# Redesigning a minibinder against pyridoxine 5'-phosphate synthase

The target, pyridoxine 5'-phosphate synthase from Anaplasma marginale: MQLGVNVDHVATLRNLRSTAYPDVVRIASKAVECGADFITVHLREDRRHIRDGDVFALKKHLAVPLNLEMAATREMLEIAKKVAPRYVCLVPEKREEITTESGVDAKGMFEILAPVVSDLRQSGIGVTLFIEPEKEQVDYAKKLCADKVELHVGAYCLSKSQGELERIANAAAYSHEQGMECHAGHGIDYGTAATIATIRHVSALNVGHFLICESLLHGVGSAVRNMKKIILEQRHNA

The 63-residue starting binder: MRPFTDDDLASYLSLLGSPEFRADFYDDEAYDRFMARLSSPEAARQLRAFVRWLADEDDDYDR

The two are predicted to dock like this:
């Protein structure tokens, strides 16, 4: 199982003082040294955390794939084509939302999503949709020709209920049947990572805020090594 | 780049209260528990070392 590390909150820290540090690339590079298999950043239309320069610097300097999270807009599509990240993950974005609270509605937004997915794929960029763990959303991700889905696991991470875990497992199995790679993200900590890692068809976890918080307490290297260890140990037992 | 100061540390700590950072905690109790952990002498030393490394002032961070 692969580990994606979202470094958005490193950019949050940098923006406080309008300074050159903390350097997003330096922290991302440390995360890679310590077990991150890819780096995720979300370039928001308001540039609240990550800025355009961060995305270009990461693409230039990382030894692992860059995963660019973005809204399905003309501006973001144009930026993605210039950066040429390995993957784009399409996420919903509303200015009033402080964090991404749900997946994209692949069915309801089909007409908006379809040309963006097509253009990204024609440009050689792999496409992931960030969706709720529901069969219908997986169906529409397939109809959109996504290469991957990332299941929104926030409801499970909040409640830790067996019912929410079963929703994730069922959506992951269905994604596999449809020929799409399946990732999981949003709200993951060490405990929920251990449980989600037992789901056979989930091939990667994308973890952000929790790892940055742990890095503040214990160091970046320790936080990333511990997460990678948990993922690898649970996958061997699955 | 200027030397990292205690005012710089306080500024980084204040950012942890911003809506952008705080909103990803499950509730106010989870946030308060995190901030209490960060206030321990051990966590304060680790945070200072981390921020100094970010500022290129300490190459030995996270050995």
């Amino acid at each position: 199982m692969q580990l994606g590390v979202n470094v958005d909150h490193v950019a949050t820290l940098r923006n406080l003082r309008s300074t050159a540090y903390p350097d997003v690339v330096r922290i991302a590079s440390k995360a890679v040294e310590c077990g991150a298999d890819f780096i995720t950043v979300h370039l928001r239309e308001d540039r609240r955390h990550i800025r355009d320069g961060d995305v270009f610097a990461l693409k230039k300097h990382l030894a692992v794939p860059l995963n660019l999270e973005m809204a399905a807009t003309r501006e973001m599509l144009e930026i993605a084509k210039k950066v040429a990240p390995r993957y784009v993950c399409l996420v919903p974005e509303k200015r009033e939302e402080i964090t991404t609270e749900s997946g994209v509605d692949a069915k309801g937004m089909f007409e908006i999503l379809a040309p963006v997915v097509s253009d990204l794929r024609q440009s050689g960029i792999g496409v992931t949709l960030f969706i709720e763990p529901e069969k219908e959303q997986v169906d529409y991700a397939k109809k959109l020709c996504a290469d991957k889905v990332e299941l929104h696991v926030g409801a499970y991470c909040l409640s830790k209920s067996q019912g929410e875990l079963e929703r994730i497992a069922n959506a992951a199995a269905y994604s596999h049947e449809q020929g799409m790679e399946c990732h999981a993200g949003h709200g993951i900590d060490y405990g929920t990572a251990a449980t989600i890692a037992t789901i056979r068809h989930v091939s990667a976890l994308n973890v952000g805020h929790f790892l940055i918080c742990e890095s503040l307490l214990h160091g970046v290297g320790s936080a990333v090594r511990n997460m990678k260890k948990i993922i690898l140990e649970q996958r061997h037992n699955a | 780049m200027r030397p990292f100061t205690d005012d710089d540390l306080a500024s980084y700590l204040s950012l942890l209260g911003s809506p952008e950072f705080r909103a990803d905690f499950y509730d106010d109790e989870a946030y308060d528990r995190f901030m209490a952990r960060l206030s321990s002498p051990e966590a304060a030393r680790q945070l200072r070392a981390f921020v100094r490394w970010l500022a290129d002032e300490d190459d030995d961070y996270d050995r």

The site centred on a hydrophobic stretch of target helix carrying Cys213, Leu216 and Leu217, together with Leu13, Tyr21, Pro22 and Ile27. Around these lay the target's basic Arg17, Arg26, Lys30 and Arg48. Every structure and binding outcome here came from prediction, not measurement. Each mutant was made from, and compared with, the best sequence so far, the working design.

## D7Y + A55Y + Y61W

Binder Asp7 had no stable partner, while Ala55 touched target Tyr21 and Tyr61 lay against target Gly219. The way I see it, this trio was a non-event for predicted binding, and it was dropped. Tyr55 hydrogen-bonded to target Arg17 and Tyr21, and Trp61 reached target Val220, but losses around binder Phe21 may have offset those additions.

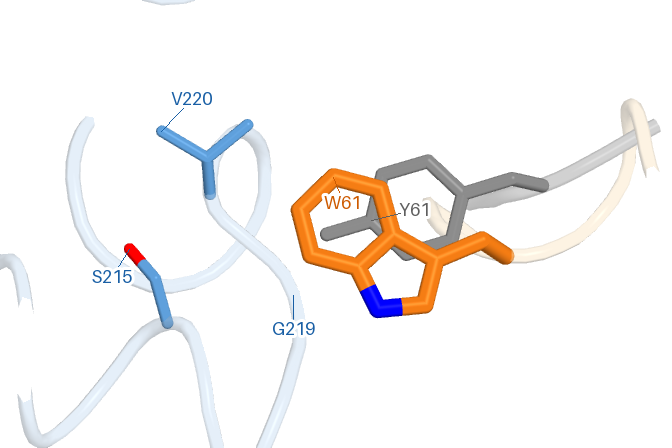
Y61W, with the old side chain gray, the new one orange, and target Ser215, Gly219 and Val220 blue. In every panel, a dashed line is a polar contact in that particular model; the text goes by what most predictions agree on, which may be fewer bonds.

## F21W + A55V + R63F

Binder Phe21 sat against target His9, His209 and Cys213, Ala55 touched target Tyr21, and Arg63 had no regular contact. What these substitutions did to predicted binding was strengthen it, and they were kept. Trp21 spanned target Leu13, Cys213 and Leu216, Val55 stayed on target Tyr21, and Phe63 covered target Gly219. More buried hydrophobic surface probably helped, though I cannot divide the credit.

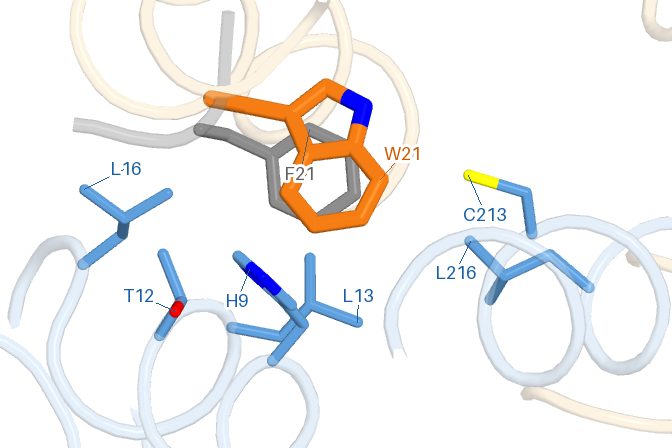
F21W among target His9, Leu13, Cys213 and Leu216, with the old binder laid onto the new pose.

## F50Y

Binder Phe50 rested on target Ile27 and Leu216. Basically, F50Y pushed predicted binding downward, so phenylalanine stayed. Tyr50 kept target Leu216 but traded Ile27 for Ser215 and Gly219, suggesting that the hydroxyl was poorly accommodated in the original greasy spot.

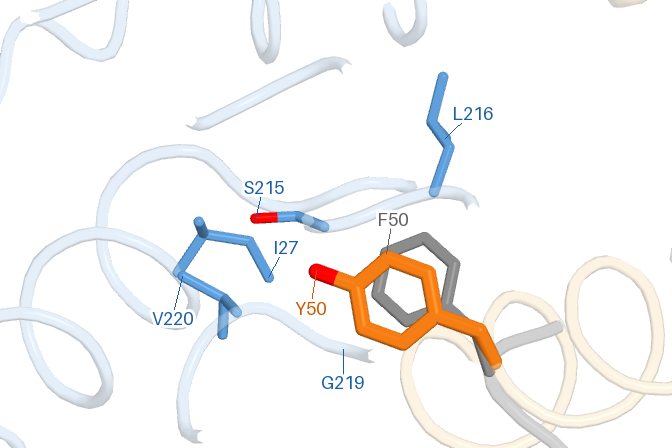
F50Y with target Ile27, Ser215, Leu216 and Gly219.

## D24F + E57G

Binder Asp24 touched target His9 and formed a salt bridge with target Arg48, while Glu57 grazed target Arg26. Bearing these substitutions, the binder was predicted to bind far less strongly, and the pair was discarded. No reliable pose emerged, so there were no new contacts to interpret. I suspect the bulky ring replacing a charge-paired carboxylate, although it was not tested alone.

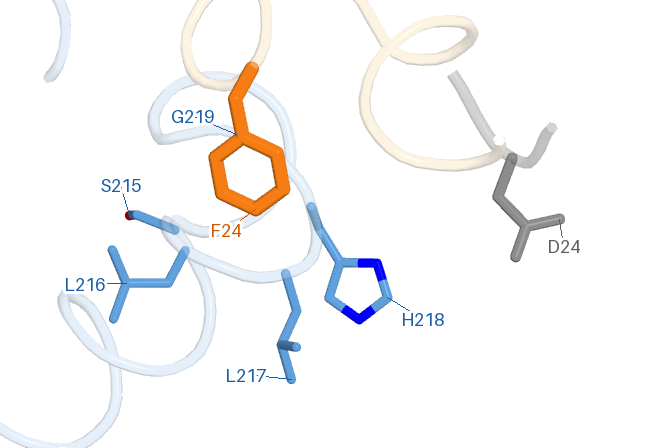
D24F with target Ser215 through Gly219, the old binder superposed on the new pose.

## L15A + Q46N + E57G

Binder Leu15 leaned on target Leu13 and Leu16, Gln46 brushed target Leu217 and His218, and Glu57 just reached target Arg26. To my eye, this set was a gain for predicted binding, and it became the working design. Ala15 retained target Leu16, Gly57 remained peripheral, and Asn46 hydrogen-bonded to the backbone of target Leu217. The shorter amide may have suited that distance better, but its effect was not isolated.

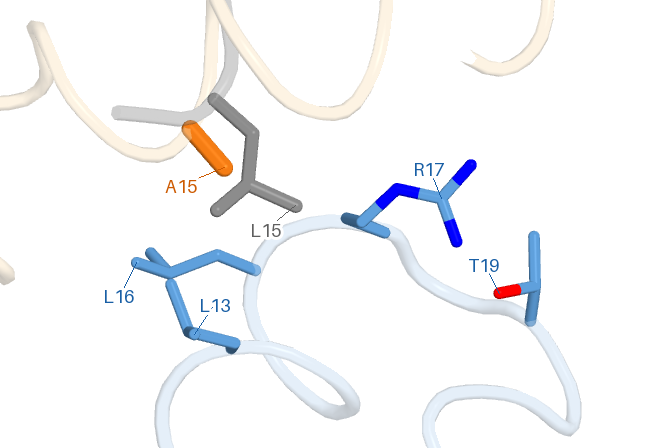
L15A beside target Leu13, Leu16 and Arg17.

## Y12E + W53N + V55T

Binder Tyr12 contacted target Leu13, Arg17, Pro22 and Leu216. Trp53 lay across target Arg26, Ile27 and Lys30, and Val55 touched target Tyr21. What this combination did to modelled binding was weaken it, and it was set aside. The pose shifted, with Glu12 pairing with target Arg17, Asn53 bonding to the target's Asp23 backbone and Thr55 to its Lys30. These polar links apparently did not repay the lost aromatic packing.

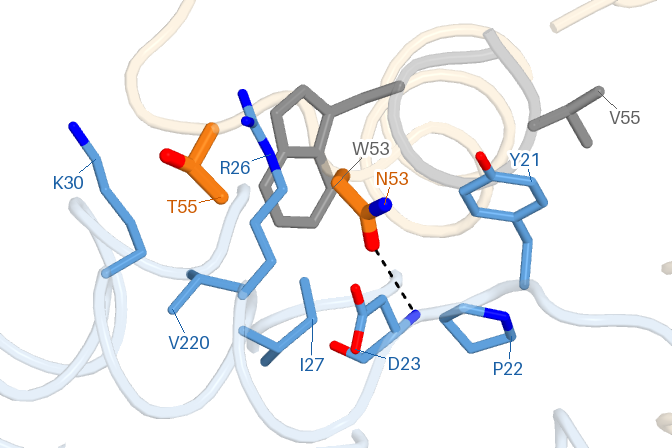
W53N and V55T near target Tyr21, Asp23, Arg26 and Lys30, with the old binder overlaid on the new pose.

## L54Q

Binder Leu54 nestled against target Pro22 and Ile27. Basically, L54Q pushed predicted binding sharply upward, and it was carried forward. Gln54 preserved both contacts and hydrogen-bonded to the backbone of target Asp23. A longer chain without leucine's fork probably fitted this edge better, with the polar tip a possible bonus.

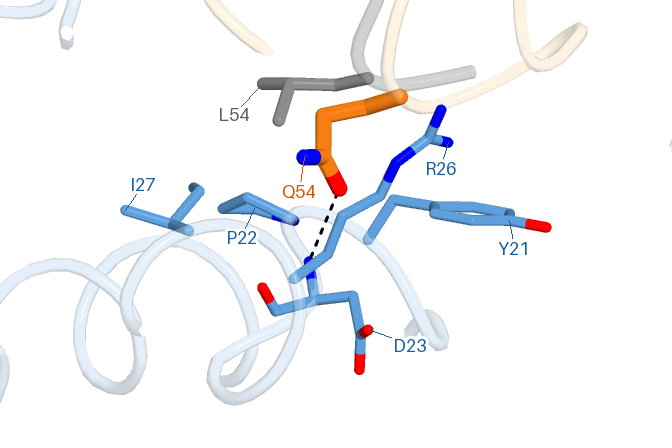
L54Q against target Pro22, Asp23 and Ile27.

## S11D + D24K + D62E

Binder Ser11 hydrogen-bonded to target Arg17, Asp24 paired with target Arg48, and Asp62 skimmed target Lys30 and Arg225. With these substitutions, the binder was expected to hold the target less tightly, so the working design stood. Asp11 gained a salt bridge to target Arg17, and Glu62 found no lasting partner. Lys24 put a positive charge beside target Arg48, making repulsion my leading explanation.

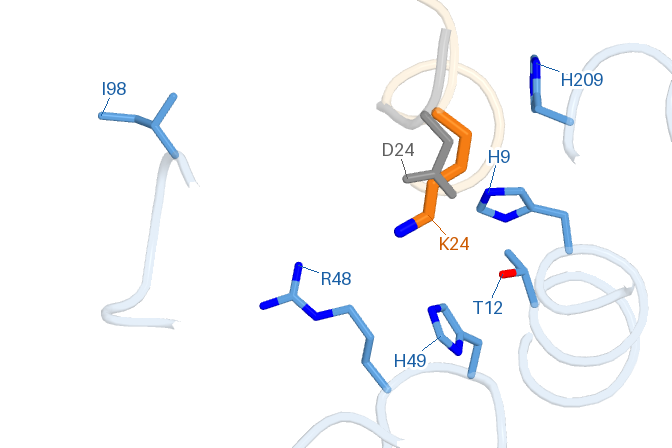
D24K near target His9, Thr12 and Arg48.

## D8A + L38Y + W53D

Binder Asp8 lightly touched target Arg17, Leu38 met target Leu217, and Trp53 covered target Arg26, Ile27 and Lys30. As I read it, this mutant was a large loss for predicted binding, and it went no further. Ala8 remained marginal, Tyr38 bonded to the target's Leu216 backbone, and Asp53 left target Arg26 and Ile27 for Gly219 through Gly221. Losing the broad indole was plausibly costly, though crowding by Tyr38 could have contributed.

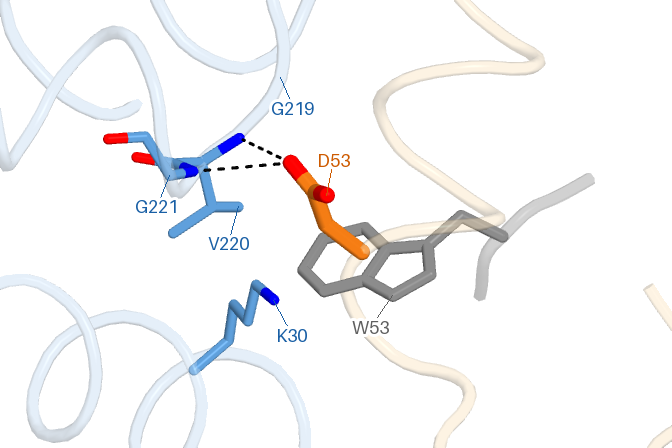
W53D with target Lys30, Gly219, Val220 and Gly221, the old binder placed onto the new pose.

## Y12M + Y26R

Binder Tyr12 now touched target Arg17 and Pro22, and Tyr26 rested on target Leu158. What the pair did to computed binding was strengthen it slightly, and both were retained. Met12 held the same partners and added target Leu13, while binder Arg26 stayed on target Leu158. Flexible methionine may have followed the hydrophobic surface a little better.

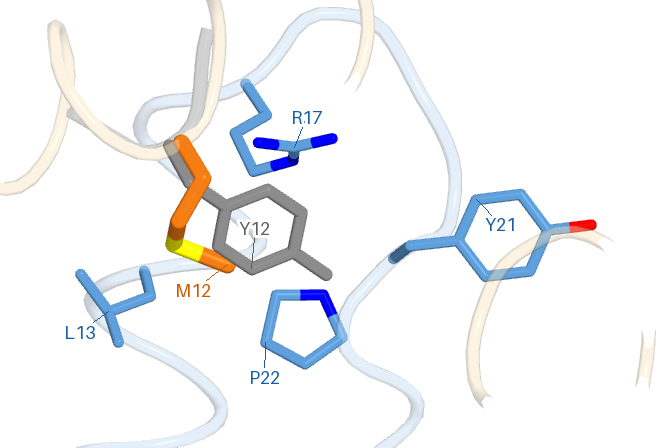
Y12M among target Leu13, Arg17, Tyr21 and Pro22.

## F25Q

Binder Phe25 lay against target His209 and Cys213. Put simply, F25Q drove predicted binding steeply downward, and the ring stayed. Gln25 hydrogen-bonded to target His209 but lost Cys213, and the neighbouring binder Asp24 lost its salt bridge. The ring probably both buried surface and steadied this segment.

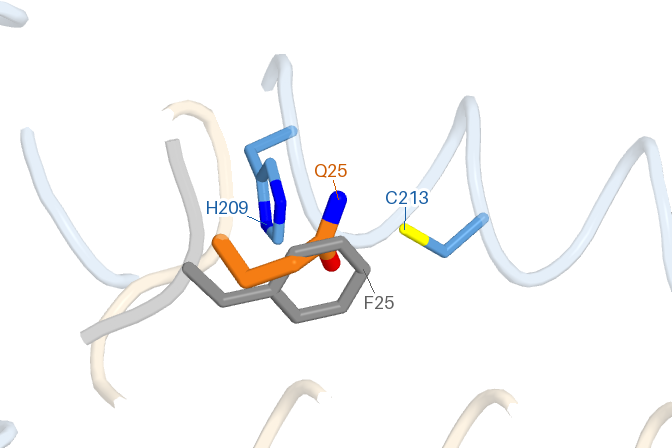
F25Q beside target His209 and Cys213.

## M1W + Q54L

Binder Met1 grazed target Tyr21 and Arg26, while Gln54 touched target Tyr21, Pro22 and Ile27 and bonded to the Asp23 backbone. Bearing this pair, the binder was modelled as binding less strongly, and neither was kept. Trp1 settled on target Arg26, and Leu54 kept the packing without the hydrogen bond. Given the earlier single substitution, the return to leucine seemed the likelier cause.

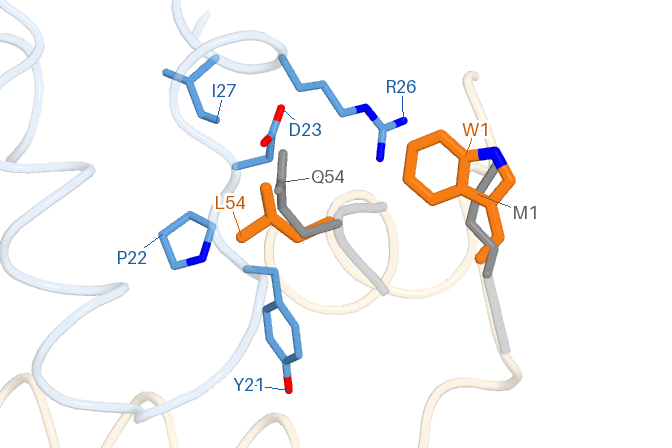
Q54L and M1W with target Tyr21, Pro22, Asp23, Arg26 and Ile27.

## F34Y + A43G + Y61I

Binder Phe34 contacted target Cys213 and Leu217, Ala43 also met that leucine, and Tyr61 bonded to the target's Val220 backbone. The way I see it, the set made little difference to predicted binding, and the working design was unchanged. Tyr34 added a hydrogen bond to the target's Cys213 backbone, whereas Gly43 and Ile61 made only glancing contact. Small gains and losses may have cancelled.

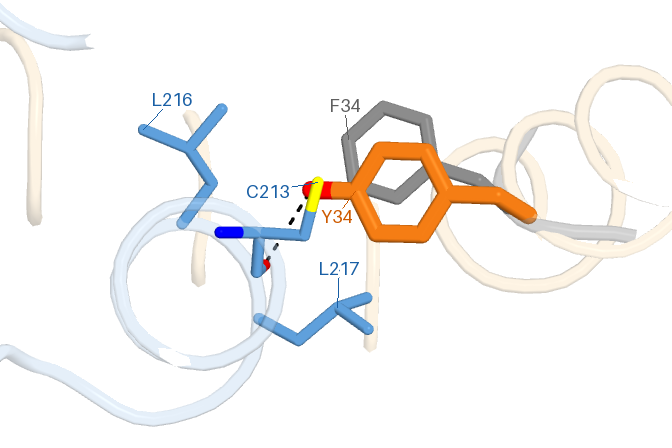
F34Y next to target Cys213, Leu216 and Leu217.

## W53Y + G57E + F63Y

Binder Trp53 spanned target Arg26, Ile27 and Lys30, Gly57 brushed that arginine, and Phe63 covered target Gly219. What these substitutions did to predicted binding was weaken it, so they were dropped. Tyr53 hydrogen-bonded to target Lys30 but let go of target Arg26, and neither Glu57 nor Tyr63 held a contact. Reduced coverage at positions 53 and 63 could explain the decline.

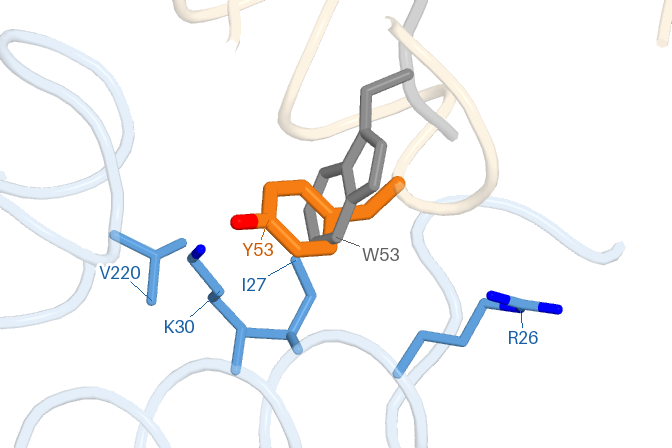
W53Y with target Arg26, Ile27 and Lys30.

## D24T + Q54M

Binder Asp24 paired with target Arg48, and Gln54 bonded to the target's Asp23 backbone. Basically, this mutant moved predicted binding almost nowhere, and it was not adopted. Thr24 exchanged the salt bridge for a hydrogen bond to target His209, while Met54 lay on target Pro22 and Ile27 without the backbone bond. Unless opposing effects cancelled, neither original polar link was indispensable.

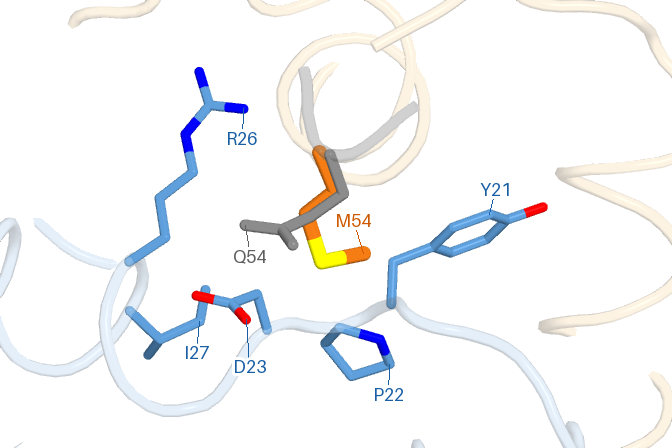
Q54M against target Pro22, Asp23 and Ile27.

## The resulting design

The best design came from the Y12M + Y26R mutant, which also carried F21W + A55V + R63F, L15A + Q46N + E57G and L54Q. It was predicted to bind far better than the start, with a confidently modelled interface.

Its sequence: MRPFTDDDLASMLSALGSPEWRADFRDDEAYDRFMARLSSPEAARNLRAFVRWQVDGDDDYDF

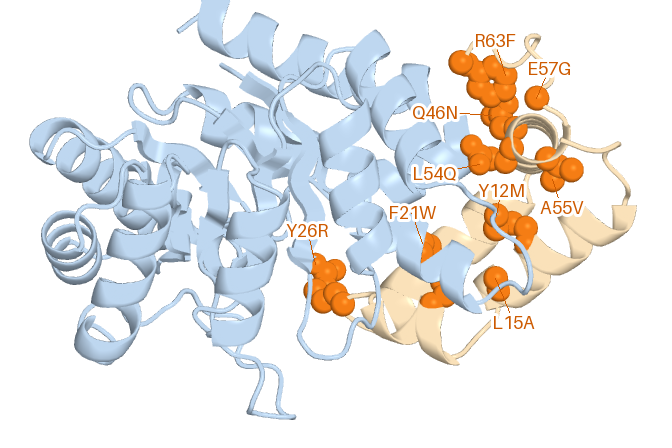
The final complex, with the target pale blue, the binder pale orange and the substituted side chains as orange spheres.

## What the target wants

The predictions favored a hydrophobic centre, with binder Trp21, Phe25, Phe34, Leu38 and Phe50 covering the target helix around Cys213, Leu216 and Leu217. Single substitutions supported plain phenylalanine at 25 and 50. Trp53 appeared to suit target Arg26, Ile27 and Lys30, since every mutant replacing it fared worse, though always alongside other changes.

At the rim, the predictions favored a long, flexible side chain at binder position 54, with glutamine much preferred to leucine and methionine apparently tolerated. More tentatively, they favored methionine at 12 and a small acidic or polar residue at 24. They argued against bulk or positive charge facing target Arg48, and against giving up the packing at binder positions 25 and 53 merely to gain a hydrogen bond.